# Substitutions in a minibinder against a tRNA deaminase

The target is tRNA(adenine(34)) deaminase from Halorientalis persicus.

Target sequence: MTGIDFDGFDHEAHMRAAFDLAREAAARGDEPFGSVLVRDDTVVMTESNRVNTESDIRRHPELDLAYRACNEFDPDERAEIVMYTSTEPCPMCAGGMARAGFEGVVYSVGGDEIAAFQGTEPSTRASEILDDTRVVGPVLNEEGRQIHDDFDW

Starting binder: MSSNDFASEDDEELFTREETLAFFEGFFEAWDNGDIEAFKELAKKYKFSENVAKALAAAFEYLSR

The two are predicted to dock like this:
Amino acid sequence: MTGIDFDGFDHEAHMRAAFDLAREAAARGDEPFGSVLVRDDTVVMTESNRVNTESDIRRHPELDLAYRACNEFDPDERAEIVMYTSTEPCPMCAGGMARAGFEGVVYSVGGDEIAAFQGTEPSTRASEILDDTRVVGPVLNEEGRQIHDDFDW
Amino acid sequence: MSSNDFASEDDEELFTREETLAFFEGFFEAWDNGDIEAFKELAKKYKFSENVAKALAAAFEYLSR
Repeated sequence: MTGIDFDGFDHEAHMRAAFDLAREAAARGDEPFGSVLVRDDTVVMTESNRVNTESDIRRHPELDLAYRACNEFDPDERAEIVMYTSTEPCPMCAGGMARAGFEGVVYSVGGDEIAAFQGTEPSTRASEILDDTRVVGPVLNEEGRQIHDDFDW
Repeated sequence: MSSNDFASEDDEELFTREETLAFFEGFFEAWDNGDIEAFKELAKKYKFSENVAKALAAAFEYLSR
């Protein structure tokens, strides 16, 4: 069992870094989603949504980070990593994250909340897919939701 | 409970970095093509728990409609 000091991580600071990335994506013409990977309370990797600007449905930040982390970190290292993401991972991203084996994921805005903003039906929750990864949320929910209130859905 | 200990723990030692990255290639392809059977074979090959595989398969079928 990994022995990370999860409660000692600065969850709010890392979530705000994910929010900044979400805002960058929106400013670029993508949907407002951003994510960071944290090890030992330090950001080690970041991504933002690039689906529209790269014309590639796979350019969700969570999935890109899962792929990049598998390329750059050994399984034991990935088991010490926590993802902070502005929005609960969708099923596609959660599937990739299940292979990556992160210790945890912390989200701000739930998939049900995003579905409401989009006028769509909610999808399978990340906790139903990630049975070996800690799923924690919502964190800074009001702040995270403001990004979507400001976005032209 | 020791229900999964004879199958899953040794299998992680069998996945090199190259094999792990190949999972993503197959996963993206299955997802892009709406190929639920290819996904189920990947989940079995990469030792997802039955609950995870069922949840992903259900989500995959719903999203591909």

All structures and binding changes described here are predictions from a computational model, not experimental observations.

## 1. T20N and L21M

Binding-wise, the T20N/L21M candidate is predicted to be about unchanged from the starting design. Both positions lie in the binder's first helix. N20 keeps threonine's contact with target C70 and adds hydrogen bonds to that residue's backbone and to target R99. M21 still rests against target Y67 and N71 but loses C70. The new bonds may only repay the cost of taking an amide out of water, or the two substitutions may cancel. Neither is kept.

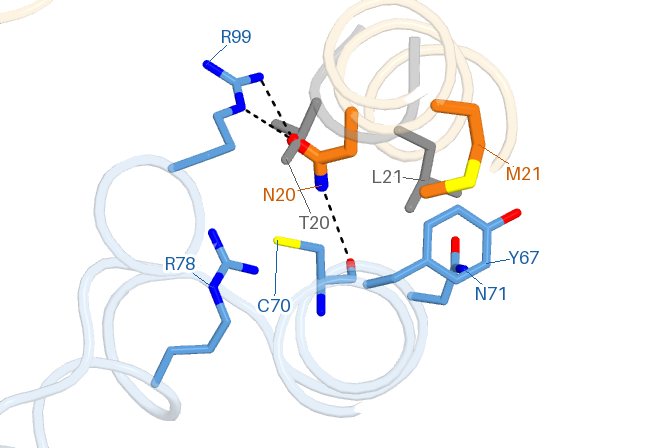
T20N and L21M beside target Y67, C70, N71 and R99, with old side chains in gray, new ones in orange and target residues in blue. Dashes in these pictures mark polar contacts in a single prediction; the discussion ignores those that don't recur across predictions.

## 2. F27Y and D32S

The F27Y/D32S candidate is expected to bind more avidly than the starting design. In helix 1, F27 lies against target M92 and G95. Tyrosine keeps those contacts, reaches target L63 and G96, and hydrogen-bonds to the backbone of M92 and G96. Further along, D32 only grazes target I57 and R58, whereas S32 settles against R58. Binder R17 also gains a salt bridge to target D74.

Tyrosine plausibly helps by anchoring an already seated ring to the target's main chain, though its share cannot be separated from serine's. This becomes the best design so far.

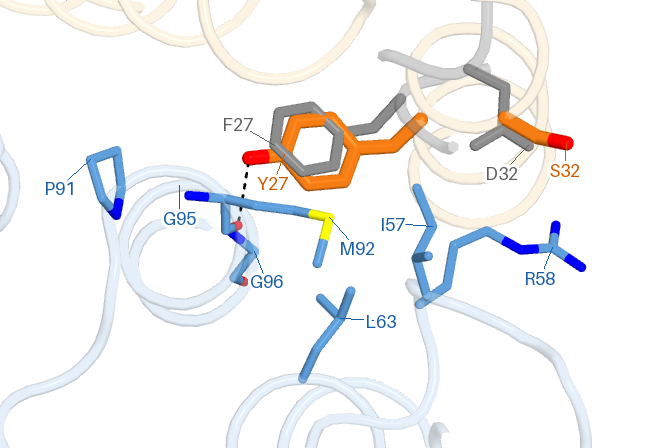
F27Y and D32S with target R58, L63, M92, G95 and G96.

## 3. F24L and Y46H

Consider F24L with Y46H: relative to the best design so far, predicted affinity is sharply lowered. F24, in helix 1, spans target L63, A66, Y67, C70, G96 and R99, while leucine reaches only Y67, C70 and G96. In helix 2, H46 preserves the backbone hydrogen bond to target R99. Losing the broad aromatic face at position 24 therefore looks like the main cause, although it is not tested alone. Both are dropped.

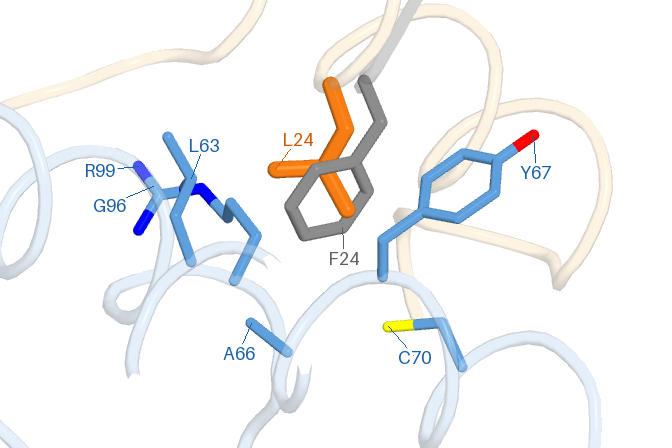
F24L among target L63, A66, Y67, C70, G96 and R99.

## 4. K47W

The K47W candidate is predicted to show weaker binding than the best design so far. This loop lysine has no lasting contact with the target. Tryptophan reaches target G95, but its binder neighbor F48 loses G95 and A98. The bulky ring seems to compete for a surface that is already occupied, and K47 stays.

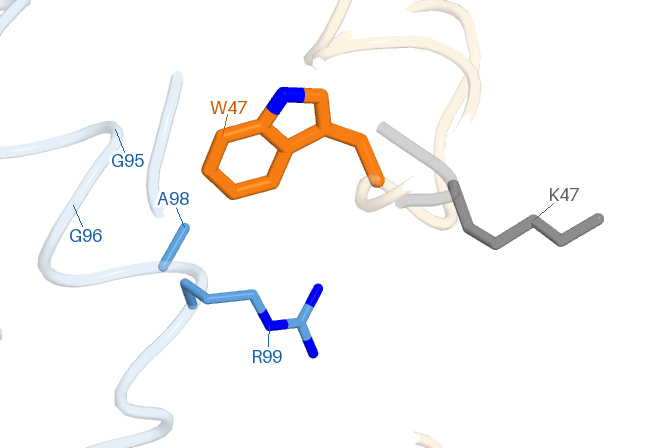
K47W near target G95, G96, A98 and R99.

## 5. D11Y

In binding terms, D11Y is modelled as essentially unchanged. Neither residue at this loop position engages the target consistently, so the added ring apparently has nothing to cover. It is not carried forward.

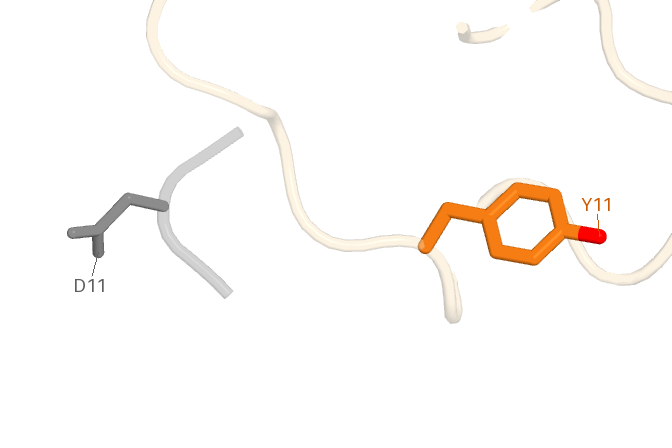
D11Y with the old binder overlaid on the new pose and no target residue close enough to draw.

## 6. E12S

The E12S candidate is expected to bind about as well as the best design so far. In the same loop, neither glutamate nor serine holds a target contact, which probably explains why removing the charge matters little. E12 stays.

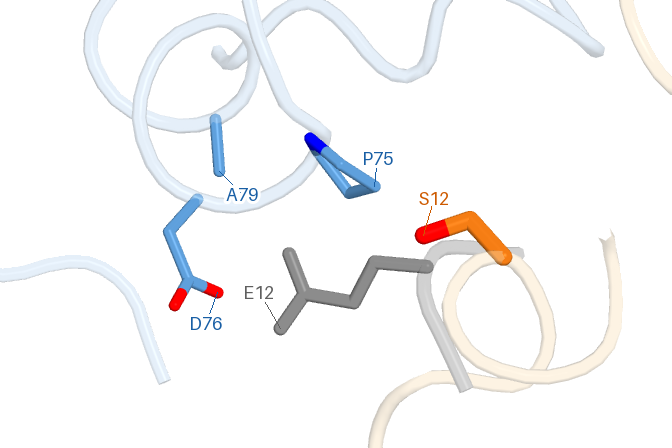
E12S with target P75, D76 and A79.

## 7. Y27L and W31L

Take Y27L with W31L: computed affinity is lowered relative to the best design so far. L27 still touches target L63 and M92, but it loses G95 and G96 and has no hydroxyl for bonding to the target backbone. One helical turn away, L31 retains tryptophan's contact with M92. Binder F24 also loses target R99. The contacts point mainly to position 27, although shrinking W31 may contribute. Both aromatics stay.

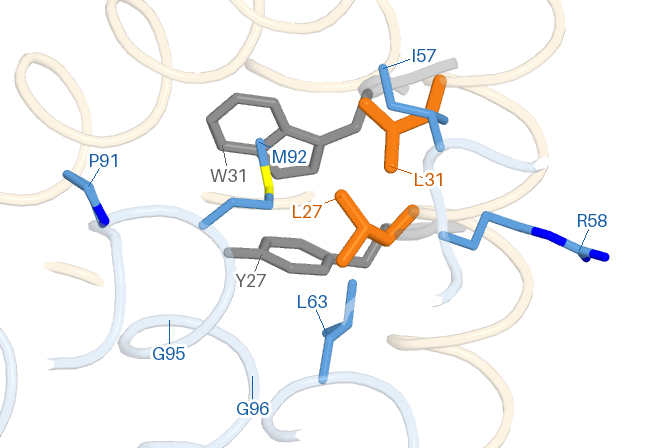
Y27L and W31L with target R58, L63, M92, G95 and G96.

## 8. F15W and R17L

The model gives F15W/R17L weaker binding than the best design so far. In the loop, W15 leans on target R99, which phenylalanine only brushes. In helix 1, L17 gives up arginine's hydrogen bond to the backbone of target N71 and its salt bridge to target D74.

The losses spread: binder L21 leaves target C70, binder F24 leaves target L63, and binder Y46 loses its backbone bond to R99. Tryptophan may be disturbing the arrangement around R99, but either substitution could be responsible. Neither is kept.

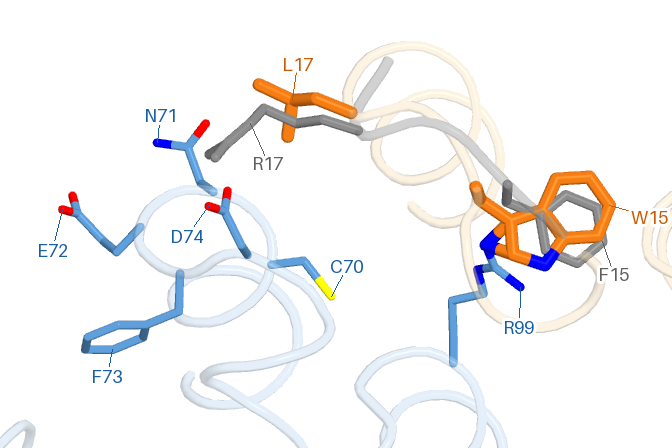
F15W and R17L near target C70, N71, D74 and R99.

## 9. R17H

Binding-wise, the R17H candidate is predicted to be about unchanged. Histidine rests on target N71 without arginine's hydrogen bond or its salt bridge to target D74. Elsewhere, binder F15 gains target R99, while binder F48 loses A98 and R99. Arginine's polar contacts thus appear dispensable, so their loss alone probably does not explain candidate 8. R17 remains.

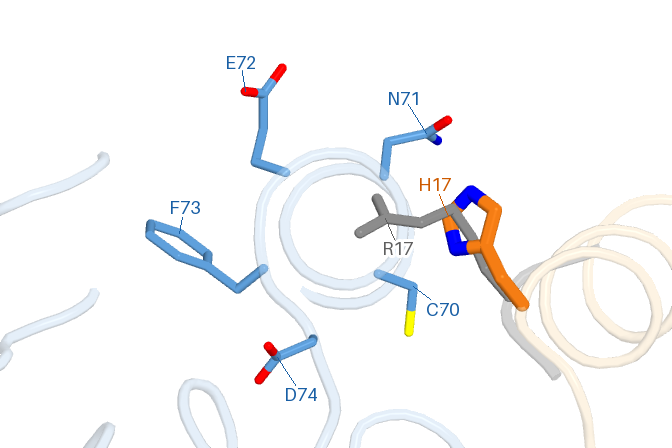
R17H beside target C70, N71, E72, F73 and D74.

## 10. E12D

The E12D candidate is computed to bind about as well as the best design so far. Shortening this loop residue leaves it, as before, without a regular partner on the target. Binder R17 loses its salt bridge and binder F48 loses target A98, again suggesting that neither contact is essential. The substitution is set aside.

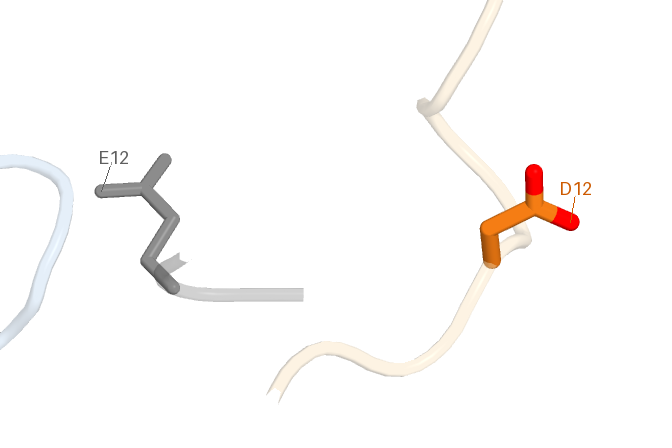
E12D with the old binder overlaid on the new pose and no target residue near enough to show.

## 11. L21G and L56N

Consider L21G with L56N: predicted affinity falls below that of the best design so far. L21 in helix 1 covers target Y67, C70 and N71, and L56 in helix 3 covers target P91, G95 and I129. Neither replacement maintains any contact, and binder Y46 and F48 lose interactions too. Glycine offers no side chain and tends to loosen helices, while asparagine is a polar match for a nonpolar patch. Either could account for the decline, and both are discarded.

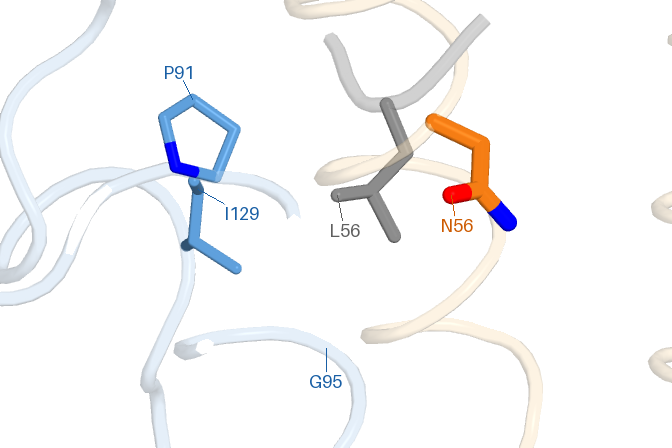
L56N with target P91, G95 and I129.

## 12. E25D

The E25D candidate is expected to show binding on par with the best design so far. Although position 25 is in helix 1 next to F24, neither acid engages the target. Adjacent helical residues point in different directions, which likely explains the tolerance. E25 stays.

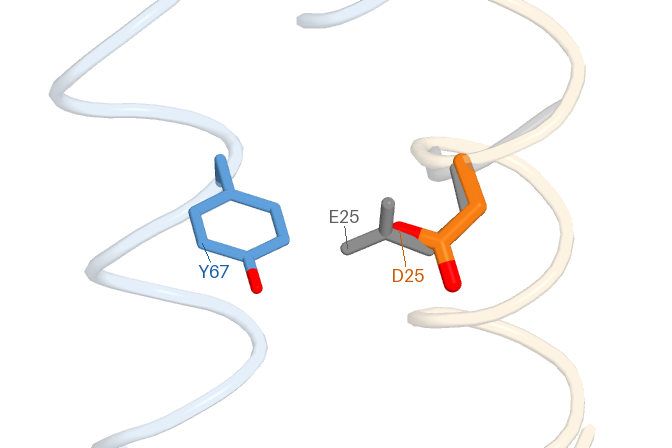
E25D with target Y67.

## 13. S32E and V52A

In binding terms, the S32E/V52A candidate is predicted to be improved. S32 simply touches target R58, whereas the longer, negatively charged E32 forms a salt bridge with it, despite approaching the like charge of target D56. In helix 3, A52 keeps valine's contact with target I129. Binder S49 gains a hydrogen bond to target D131, and binder Y27 loses target L63.

The salt bridge is an attractive explanation, but alanine also favors helices and may let this region sit closer. Both substitutions enter the best design so far.

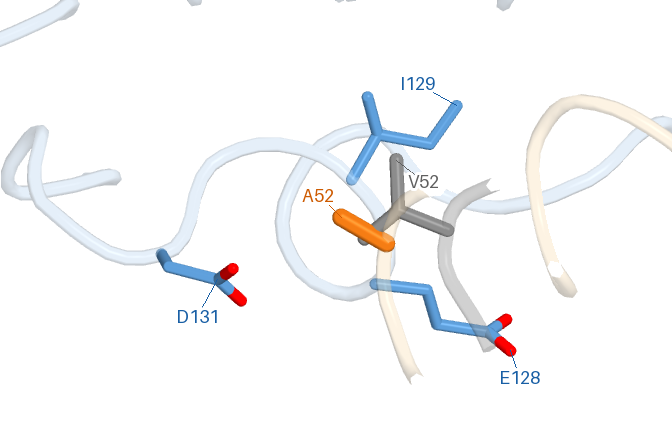
V52A near target E128, I129 and D131.

## 14. L56I

The L56I candidate is modelled as binding more avidly than the best design so far. Isoleucine meets the same target residues as leucine, P91, G95 and I129, so the local contacts do not explain the gain.

The differences appear elsewhere. Binder Y27 regains target L63, binder F28 forms a backbone hydrogen bond to target R58, and binder W31 also reaches R58. Binder E32 is no longer close to target D56, while the binder's own L63 loses target P91. Isoleucine branches nearer the backbone, which may subtly adjust how the helices sit. L56I is carried forward.

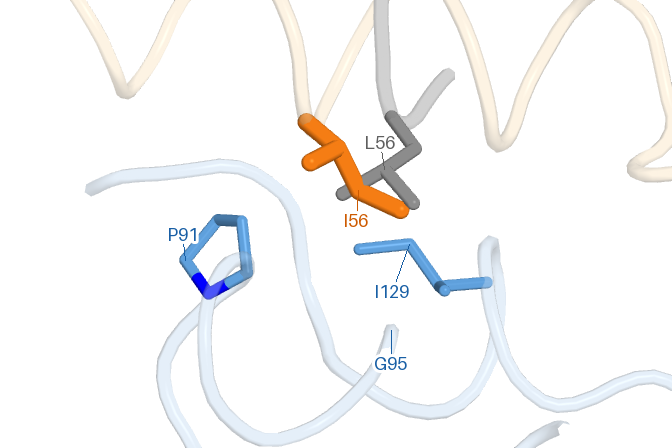
L56I with target P91, G95 and I129.

## 15. Y27S

Take Y27S: relative to the best design so far, computed affinity is greatly lowered. Serine loses all of tyrosine's contacts with target L63, M92 and G95, including the hydrogen bond to the M92 backbone. The binder shifts on the target, and despite some new contacts, F24 loses target R99 and F28 loses its bond to target R58. A hydroxyl alone seems insufficient without the ring that fills the space and positions it. Y27 stays.

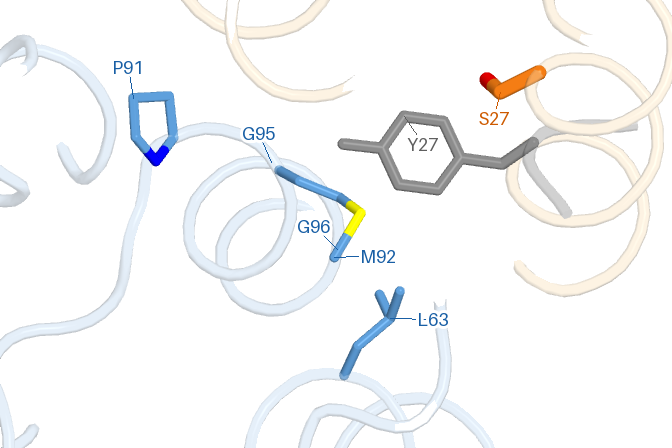
Y27S among target L63, P91, M92, G95 and G96.

## 16. I56P and S64A

The I56P/S64A candidate is predicted to show far weaker binding than the best design so far. P56 no longer holds target P91, G95 or I129, while A64, in the terminal loop, gives up only a glancing contact with target I57. Binder Y27, Y46 and F48 also lose interactions, although T20 and N51 gain some. Proline is the likelier cause, since it lacks the backbone NH needed in the middle of helix 3. Neither substitution is kept.

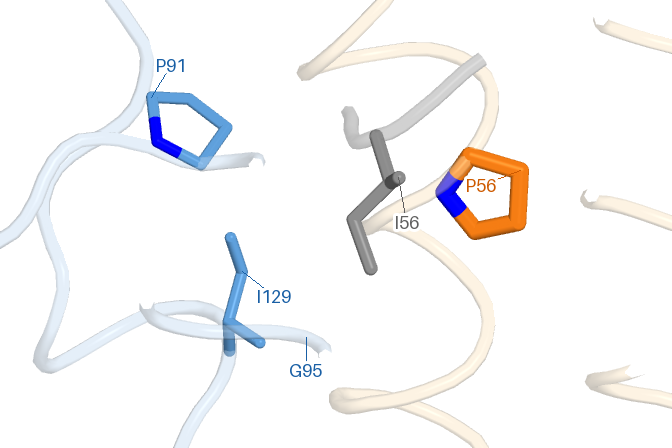
I56P with target P91, G95 and I129.

## The resulting design and what the target wants

The best design overall is candidate 14, which carries F27Y, D32E (by way of serine), V52A and L56I. It is predicted to bind far better than the start, and its interface is modelled with confidence.

Final binder: MSSNDFASEDDEELFTREETLAFFEGYFEAWENGDIEAFKELAKKYKFSENAAKAIAAAFEYLSR

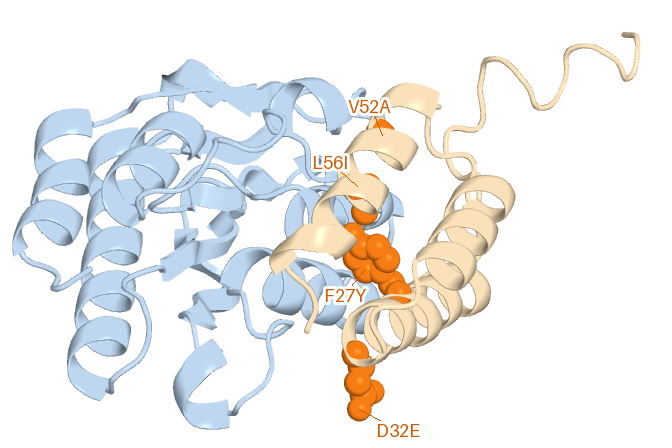
The final complex, with the target in pale blue, the binder in pale orange and side chains that differ from the start as orange spheres.

The predictions favor an aromatic face on binder helix 1. Position 27 does best with tyrosine, which covers target L63, M92 and G95 and bonds to the M92 backbone. Phenylalanine at 24 spreads from target Y67 to R99, supported by binder L21, F28 and W31. Glutamate at 32 suits target R58, though its benefit is seen only together with V52A.

On helix 3, the predictions favor a branched hydrophobic residue at 56 against target P91, G95 and I129, with isoleucine ahead of leucine, and alanine suffices at 52. Between these helices, binder Y46 and F48 hold the region around target R99.

The predictions argue against shrinking the aromatic at 27 and against tryptophan at 47. Paired substitutions also caution against leucine at 24, glycine at 21, asparagine or proline at 56, and F15W together with R17L. The changes tried at 11, 12 and 25 make little predicted difference, as does losing the salt bridge from 17.